# Mutating a minibinder against cytochrome b pre-mRNA-processing protein 3

The target is cytochrome b pre-mRNA-processing protein 3 from Methylobacteriaceae.

Target sequence: MIPGFLRRARERRRTIGTLHQRIGEAARRPDLYEVLGVPDTVEGRFEALSLHVILVLRRLGQLPPPADEVAQELIDSVFVQLDESLRELGVGDMGVSKRIKKLGASFYARAGAYGTALDAGDGRGLAAALARNVLAQEDATPAEGLAAYVRASADSLGTQDLDALLNQGPRFAAMPQEISP

Starting binder: MPEWVLNLLKRRLRRYVAAARAAGEPDDSVLSDEEIEEFFEEARANGGRFTPKQQEILEKAFEAMFRR

In silico complex, binder last:
Amino acid sequence: MIPGFLRRARERRRTIGTLHQRIGEAARRPDLYEVLGVPDTVEGRFEALSLHVILVLRRLGQLPPPADEVAQELIDSVFVQLDESLRELGVGDMGVSKRIKKLGASFYARAGAYGTALDAGDGRGLAAALARNVLAQEDATPAEGLAAYVRASADSLGTQDLDALLNQGPRFAAMPQEISP
Amino acid sequence: MPEWVLNLLKRRLRRYVAAARAAGEPDDSVLSDEEIEEFFEEARANGGRFTPKQQEILEKAFEAMFRR
């Protein structure tokens, strides 16, 4: 399965597209907005998508090749779709380029911030980063639920190898009240 | 900056450089393999932070994915 993915570009694009779609579905779950405090705005939806992509990328970074190629293709898929969305909204070529540069820089900065906090087990630092980046708040307390979700999702993803991620899809955490051993 | 984030950026820069070289683009951001390694070693030494020049090069590599 996976070697065939690498050899055939059409099958590779289809496999990555499915992964991207499943991550998008997870990032659109209503409880993120209704319970965990993510703003239901264009900006909040992008931050939620970015957050879920980052969690999958982090897991892919722990897996052997070709997970690194999958990670790169996933990032490409996300930003190609963003480019297409901006153009459909009527943003001109130079405006799309400038926005993509800014969003790209923000994306990698978030990956750095969330990844560092997750790696260190720094729950307070994670909540603070999520509050600032996703909730647009300086107070970390409103992001404590989202931080717990993010850590539980990282743990769930940690049980999946590459085949599971691609064929079964990434498993993110249930709502906080359903996270029990 | 987690190593896996730096590795994602390095892989993107390598892809950009390979494409730019094949296209014959004259650009100060077309780095040798050795220069790419030094690029990221410098960032690691700087706490995972990039200089303004390094940031410009990474932005070019990211933007290039939209050229046809």
């Amino acid at each position: 399965m996976i070697p065939g993915f690498l050899r055939r570009a059409r099958e590779r694009r289809r496999t990555i597209g499915t992964l991207h779609q499943r991550i998008g579905e997870a990032a659109r779950r209503p409880d993120l907005y209704e319970v965990l405090g993510v703003p239901d705005t264009v900006e909040g939806r992008f931050e939620a998508l970015s957050l879920h992509v980052i969690l999958v990328l982090r897991r892919l970074g722990q897996l052997p090749p070709p997970a690194d190629e999958v990670a790169q293709e996933l990032i490409d898929s996300v930003f190609v779709q963003l480019d297409e969305s901006l153009r459909e909204l009527g943003v001109g070529d130079m405006g799309v380029s400038k926005r993509i540069k800014k969003l790209g820089a923000s994306f990698y900065a978030r990956a750095g911030a969330y990844g560092t906090a997750l790696d260190a087990g720094d729950g307070r630092g994670l909540a603070a980063a999520l509050a600032r980046n996703v909730l647009a708040q300086e107070d970390a307390t409103p992001a404590e639920g989202l931080a717990a979700y993010v850590r539980a999702s990282a743990d769930s993803l940690g049980t999946q190898d590459l085949d599971a991620l691609l064929n079964q899809g990434p498993r993110f955490a249930a709502m906080p009240q359903e996270i029990s051993p | 900056m987690p190593e896996w984030v730096l590795n994602l950026l390095k892989r993107r820069l390598r892809r950009y450089v390979a494409a730019a070289r094949a296209a014959g683009e004259p650009d100060d951001s077309v780095l040798s393999d050795e220069e790419i390694e030094e690029f990221f070693e410098e960032a690691r030494a700087n706490g995972g932070r990039f200089t303004p020049k390094q940031q410009e090069i990474l932005e070019k590599a990211f933007e290039a994915m939209f050229r046809r």

All structures and binding effects below are predicted by computation, not measured in a laboratory.

## 1. F62L

What does F62L, in the binder's third helix, do to the starting design?

The variant ranks lower and is dropped. F62 lies against target F79, I100, G104 and Y108, a largely nonpolar patch suited to an aromatic ring. The variant cannot be placed reliably, so leucine's contacts are unknown.

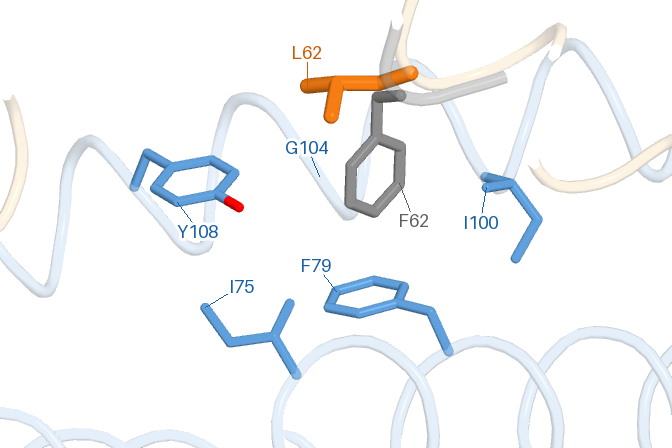
F62L laid onto the earlier design's pose, with the old side chain gray, the new one orange and target I75, F79, I100, G104 and Y108 blue. Dashes in these pictures mark polar contacts in a single prediction; some don't hold up in repeat predictions, and the text doesn't count them.

## 2. R12L and F66Y

How do R12L in the first helix and F66Y in the third fare together?

Predicted binding improves, and this becomes the working design. R12 hydrogen-bonds to target Q72 and forms a salt bridge with D76, whereas L12 only grazes Q72. Y66 gives up phenylalanine's contacts with target V80, D83 and I100, keeps F79, and hydrogen-bonds to Q72 and D76. Its hydroxyl may take over arginine's polar role, though neither mutation is tested alone.

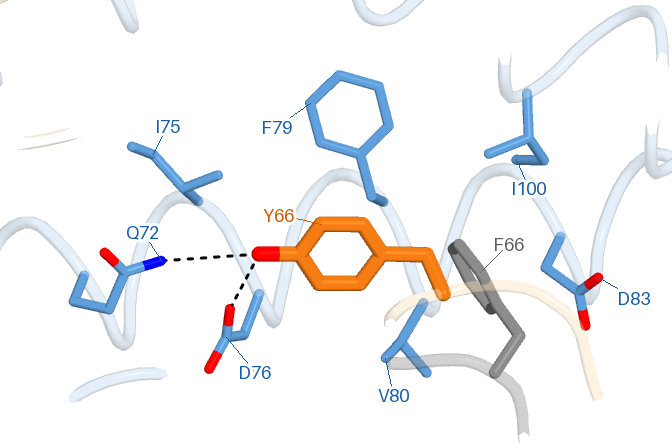
F66Y with target Q72, D76, F79, V80, D83 and I100.

## 3. M1Y

What follows from M1Y at the binder's N-terminus?

Predicted affinity falls sharply, so M1 stays. Both methionine and tyrosine rest on target G112, and the contacts do not explain the drop.

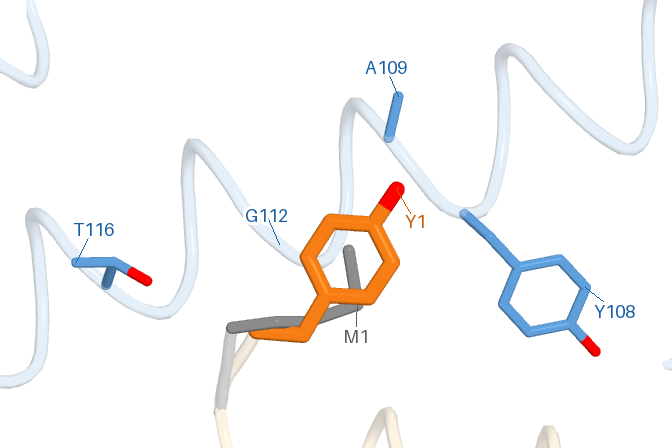
M1Y with target Y108, A109, G112 and T116.

## 4. R11F, Y66L and R67K

How does the calculation treat R11F, Y66L and R67K?

It strongly disfavors them, and none is kept. F11 still touches target Q72 but cannot form arginine's salt bridge with D68. L66 returns to the area F66 occupied, without the hydrogen bonds to target Q72 and D76, while K67 loses arginine's contact with S97. The missing polar bonds are a plausible cause.

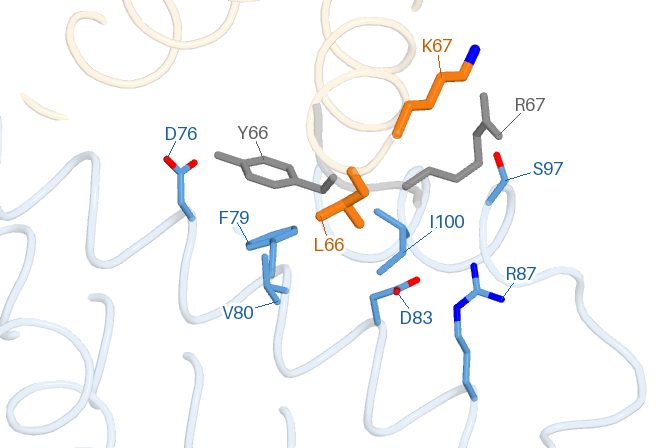
Y66L and R67K with target D76, F79, V80, D83, S97 and I100.

## 5. Q55N and R67F

What happens with Q55N in the third helix and R67F in the tail?

The variant ranks higher and becomes the working design. Q55 only brushes target A105, and N55 has no lasting contact. F67 trades target S97 for L82, D83 and K101, while binder E63 loses its hydrogen bond to S97. The ring may help by covering nonpolar surface, but its contribution is not isolated.

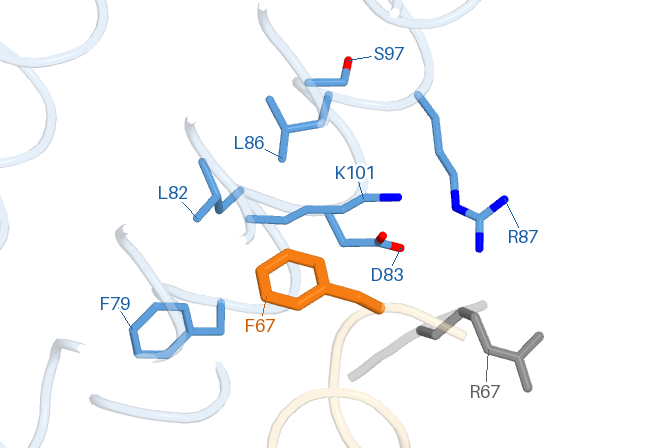
R67F with target L82, D83, S97 and K101.

## 6. S32T and F62L

Where does pairing S32T with F62L place the design?

It ranks lower and is set aside. Binder loop position 32 has no persistent target contact either way. L62 keeps target G104 and Y108 but loses F79 and A105, suggesting that it covers the patch less fully here.

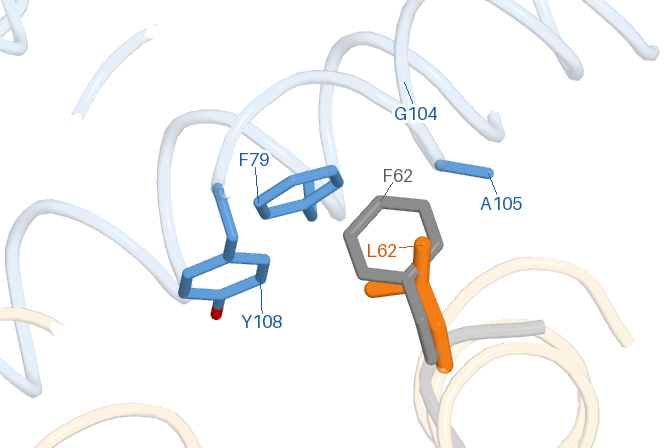
F62L with target F79, G104, A105 and Y108.

## 7. F62L

What does F62L alone do to this working design?

Predicted binding is reduced, so F62 stays. Leucine holds target F79 and A105 but loses G104 and Y108, and binder V5 also leaves Y108. In this background, the smaller side chain seems unable to span the ring's whole patch.

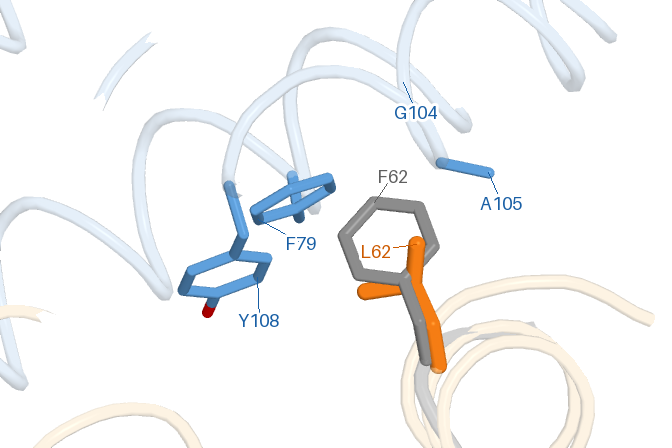
F62L beside target F79, G104, A105 and Y108.

## 8. N7A

How does N7A in the first helix affect the design?

Predicted binding is essentially unchanged, and N7 is retained. Neither side chain engages the target steadily, which fits the neutral result.

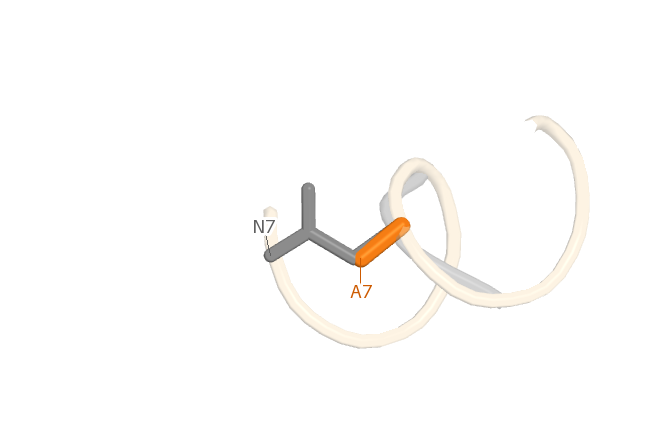
N7A, with no target residue close enough to draw.

## 9. L9I and R15Y

What comes of L9I and R15Y, both in the first helix?

The variant badly underperforms in silico and is discarded. L9 normally leans on target Y108, and R15 pairs with D76. Isoleucine branches closer to the backbone and tyrosine lacks the positive charge, so either could disturb the interface. With no dependable pose, these explanations remain tentative.

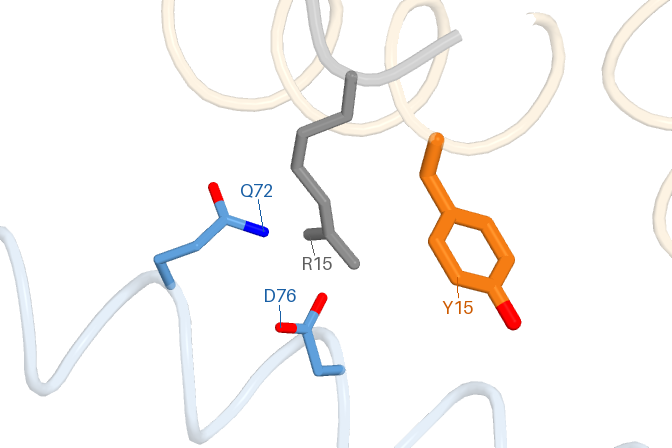
R15Y with target Q72 and D76.

## 10. P2R and R11S

How do P2R near the N-terminus and R11S in the first helix compare with the working design?

They rank far lower and are not kept. R2 keeps proline's contact with target G115, adds T116 and forms a salt bridge with D119, but both it and binder M1 leave G112. R11 makes only glancing contacts in this background, and S11 merely skims target Q72. The new salt bridge may not make up for displacing the N-terminus.

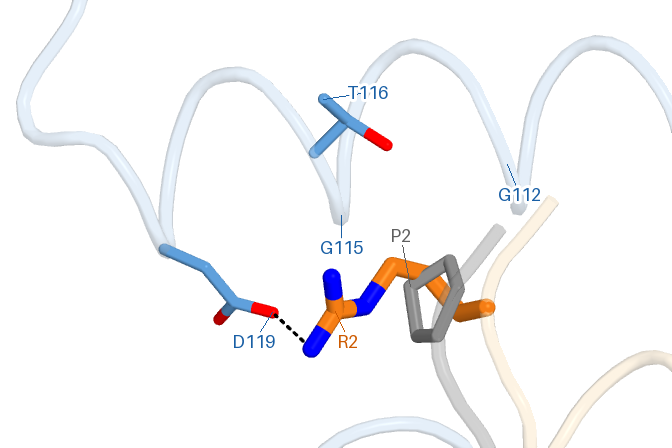
P2R with target G112, G115, T116 and D119.

## 11. E38R and K60R

What is the effect of E38R in the second helix and K60R in the third?

The rank is about the same, and the working design stands. Neither position contacts the target consistently before or after, which probably explains why even a charge reversal matters little.

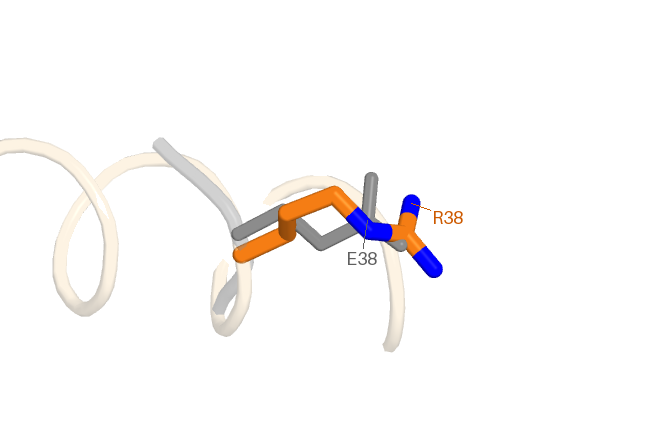
E38R, with no target residue near enough to show.

## 12. M1K and F62M

How does the design respond to M1K with F62M?

Predicted affinity falls steeply, and both are dropped. Where M1 rests on target G112, charged K1 only brushes that area. Flexible M62 keeps target F79 and Y108 but loses G104 and A105, and binder Y66 loses its hydrogen bond to Q72. Looser packing at either site could be responsible.

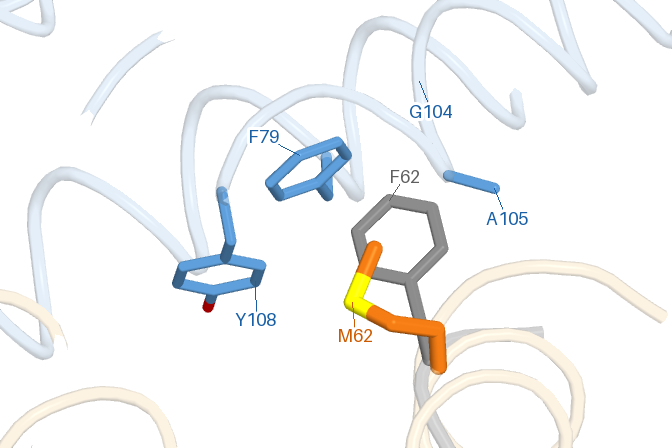
F62M with target F79, G104, A105 and Y108.

## 13. R21K, F40L and F62L

What results from combining R21K, F40L and F62L?

The variant outperforms the working design in silico and replaces it. Binder positions 21 and 40, in the first and second helices, make no steady target contact. L62 now retains phenylalanine's partners, target F79, G104, A105 and Y108. Binder W4 gains target I54, and binder F50 reaches Y108 and A109, although Y66 loses its hydrogen bond to Q72.

Since F62L alone lowers the rank in the same background, the gain depends on one or both companions, perhaps through repacking within the binder.

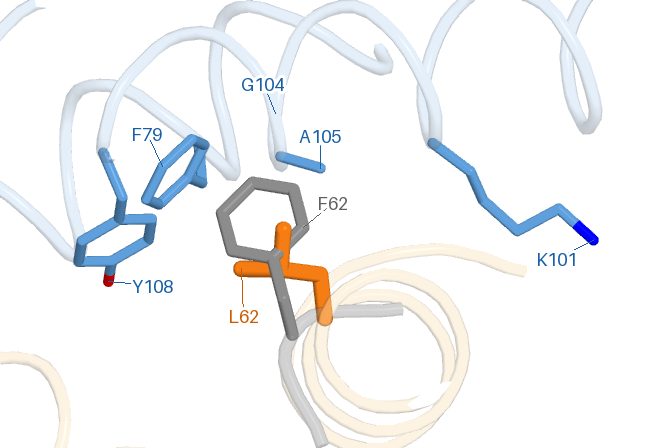
F62L with target F79, K101, G104, A105 and Y108.

## 14. D27E

What does D27E do in the loop after the first helix?

The calculation shows no clear preference, so D27 remains. The mutation preserves the charge, and neither residue has a stable target contact.

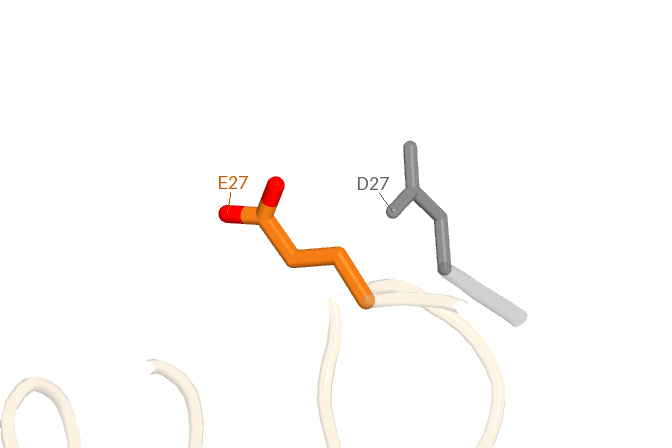
D27E, with no target residue within drawing range.

## 15. P2N, R15E and L58R

How do the binder mutations P2N, R15E and L58R fare?

Predicted binding is greatly reduced, and all are dropped. P2 sits on target G112, G115 and T116, R15 pairs with D76, and L58 touches A105. Glutamate could repel target D76, while asparagine and arginine bring polar groups to packing sites. The variant's pose is too uncertain to tell these effects apart.

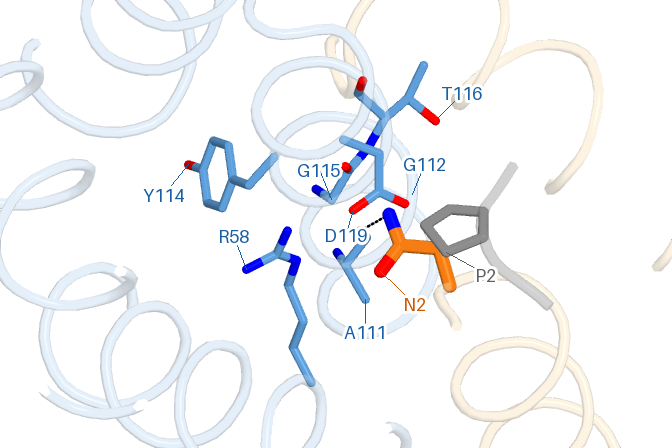
P2N with target A111, G112, G115, T116 and D119.

## 16. L9F and L62I

What happens when L9F accompanies L62I?

The pair is heavily disfavored by the calculation, and both leucines stay. Although larger, F9 scarcely reaches target Y108, which L9 packs against. I62 keeps target F79, A105 and Y108 but loses G104. Both replacements are hydrophobic, so shape is the likelier problem.

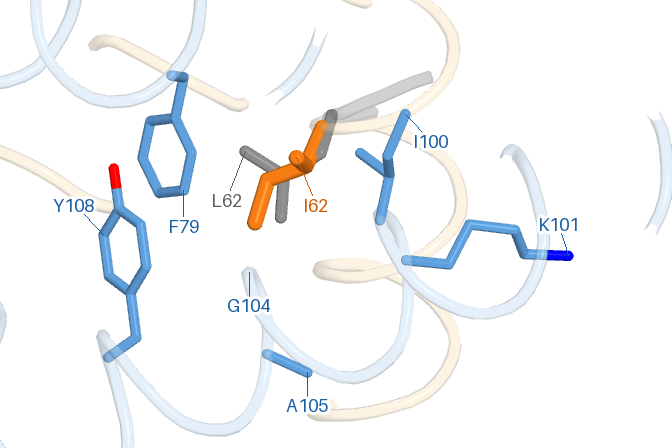
L62I with target F79, G104, A105 and Y108.

## 17. F67T

What does F67T do in the binder's tail?

Predicted affinity rises, making this the working design. F67 by now lies against target F79, I100 and K101, whereas T67 touches S97 and I100. Hydrogen bonds return from binder E63 to target S97 and from binder Y66 to target Q72. The smaller residue may let these re-form, apparently outweighing the loss of E63's salt bridge with target K101 and L62's contacts with F79 and Y108.

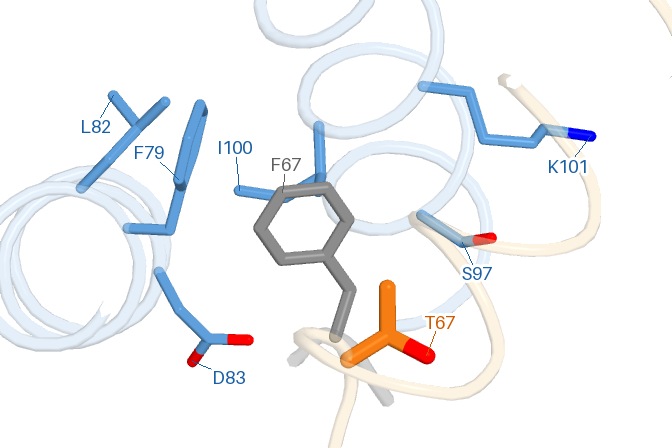
F67T with target F79, S97, I100 and K101.

## 18. V5Y and Y66M

How do V5Y in the first helix and Y66M in the third rank?

They rank much lower and are not carried forward. Y5 keeps valine's contact with target A111, adds Y108 and G112, and hydrogen-bonds to the Y108 backbone, but binder M1 and P2 lose G112. M66 touches only target I100, giving up F79 and the hydrogen bonds to Q72 and D76. Crowding at the N-terminus, the lost hydroxyl or both may account for the fall.

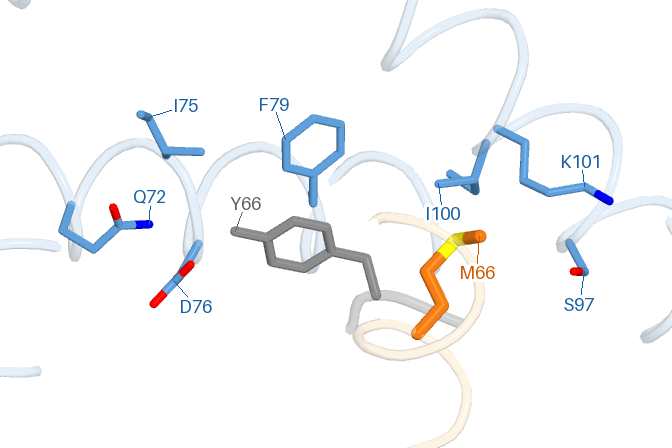
Y66M with target Q72, D76, F79 and I100.

## What the predictions favor

The best design is variant 17, which differs from the start by R12L, R21K, F40L, Q55N, F62L, F66Y and R67T. It ranks far higher than the start, and its interface is predicted with confidence.

Final binder: MPEWVLNLLKRLLRRYVAAAKAAGEPDDSVLSDEEIEEFLEEARANGGRFTPKQNEILEKALEAMYTR

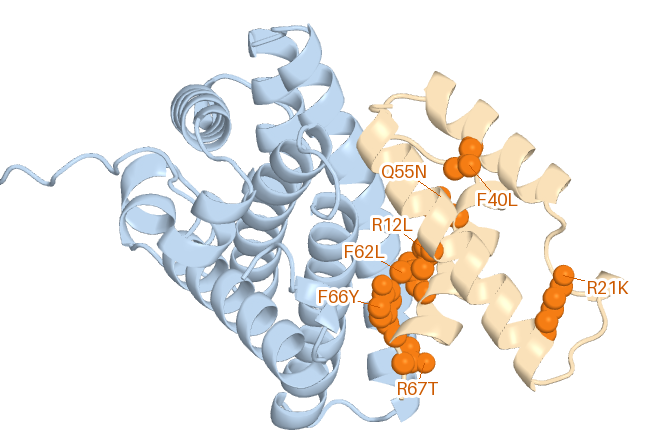
The final complex, with the target pale blue, the binder pale orange and side chains that differ from the start as orange spheres.

The predictions favor nonpolar side chains along the binder's N-terminal face: M1 and P2 at target G112, W4 at L57 and R58, V5 at A111, and L8 at I75. Binder L9, L12 and F50 gather around target Y108.

The target's acidic residues suit positive charges and hydrogen-bond donors. Binder R11 and R15 pair with target D68 and D76, and binder Y66 bonds to Q72 and D76 while resting on F79. Conversely, acidic binder E59 and E63 meet target K101 and K102, with small, polar T67 nearby at S97 and I100.

Binder position 62 calls for a hydrophobic side chain over target G104 and A105, with leucine favored over phenylalanine only alongside R21K and F40L. The calculations argue against tyrosine at binder position 1 and, less directly because those mutations come in groups, against replacing P2, V5, L9, R11, R15 or Y66. Extra bulk or a new salt bridge is best avoided where it displaces existing contacts.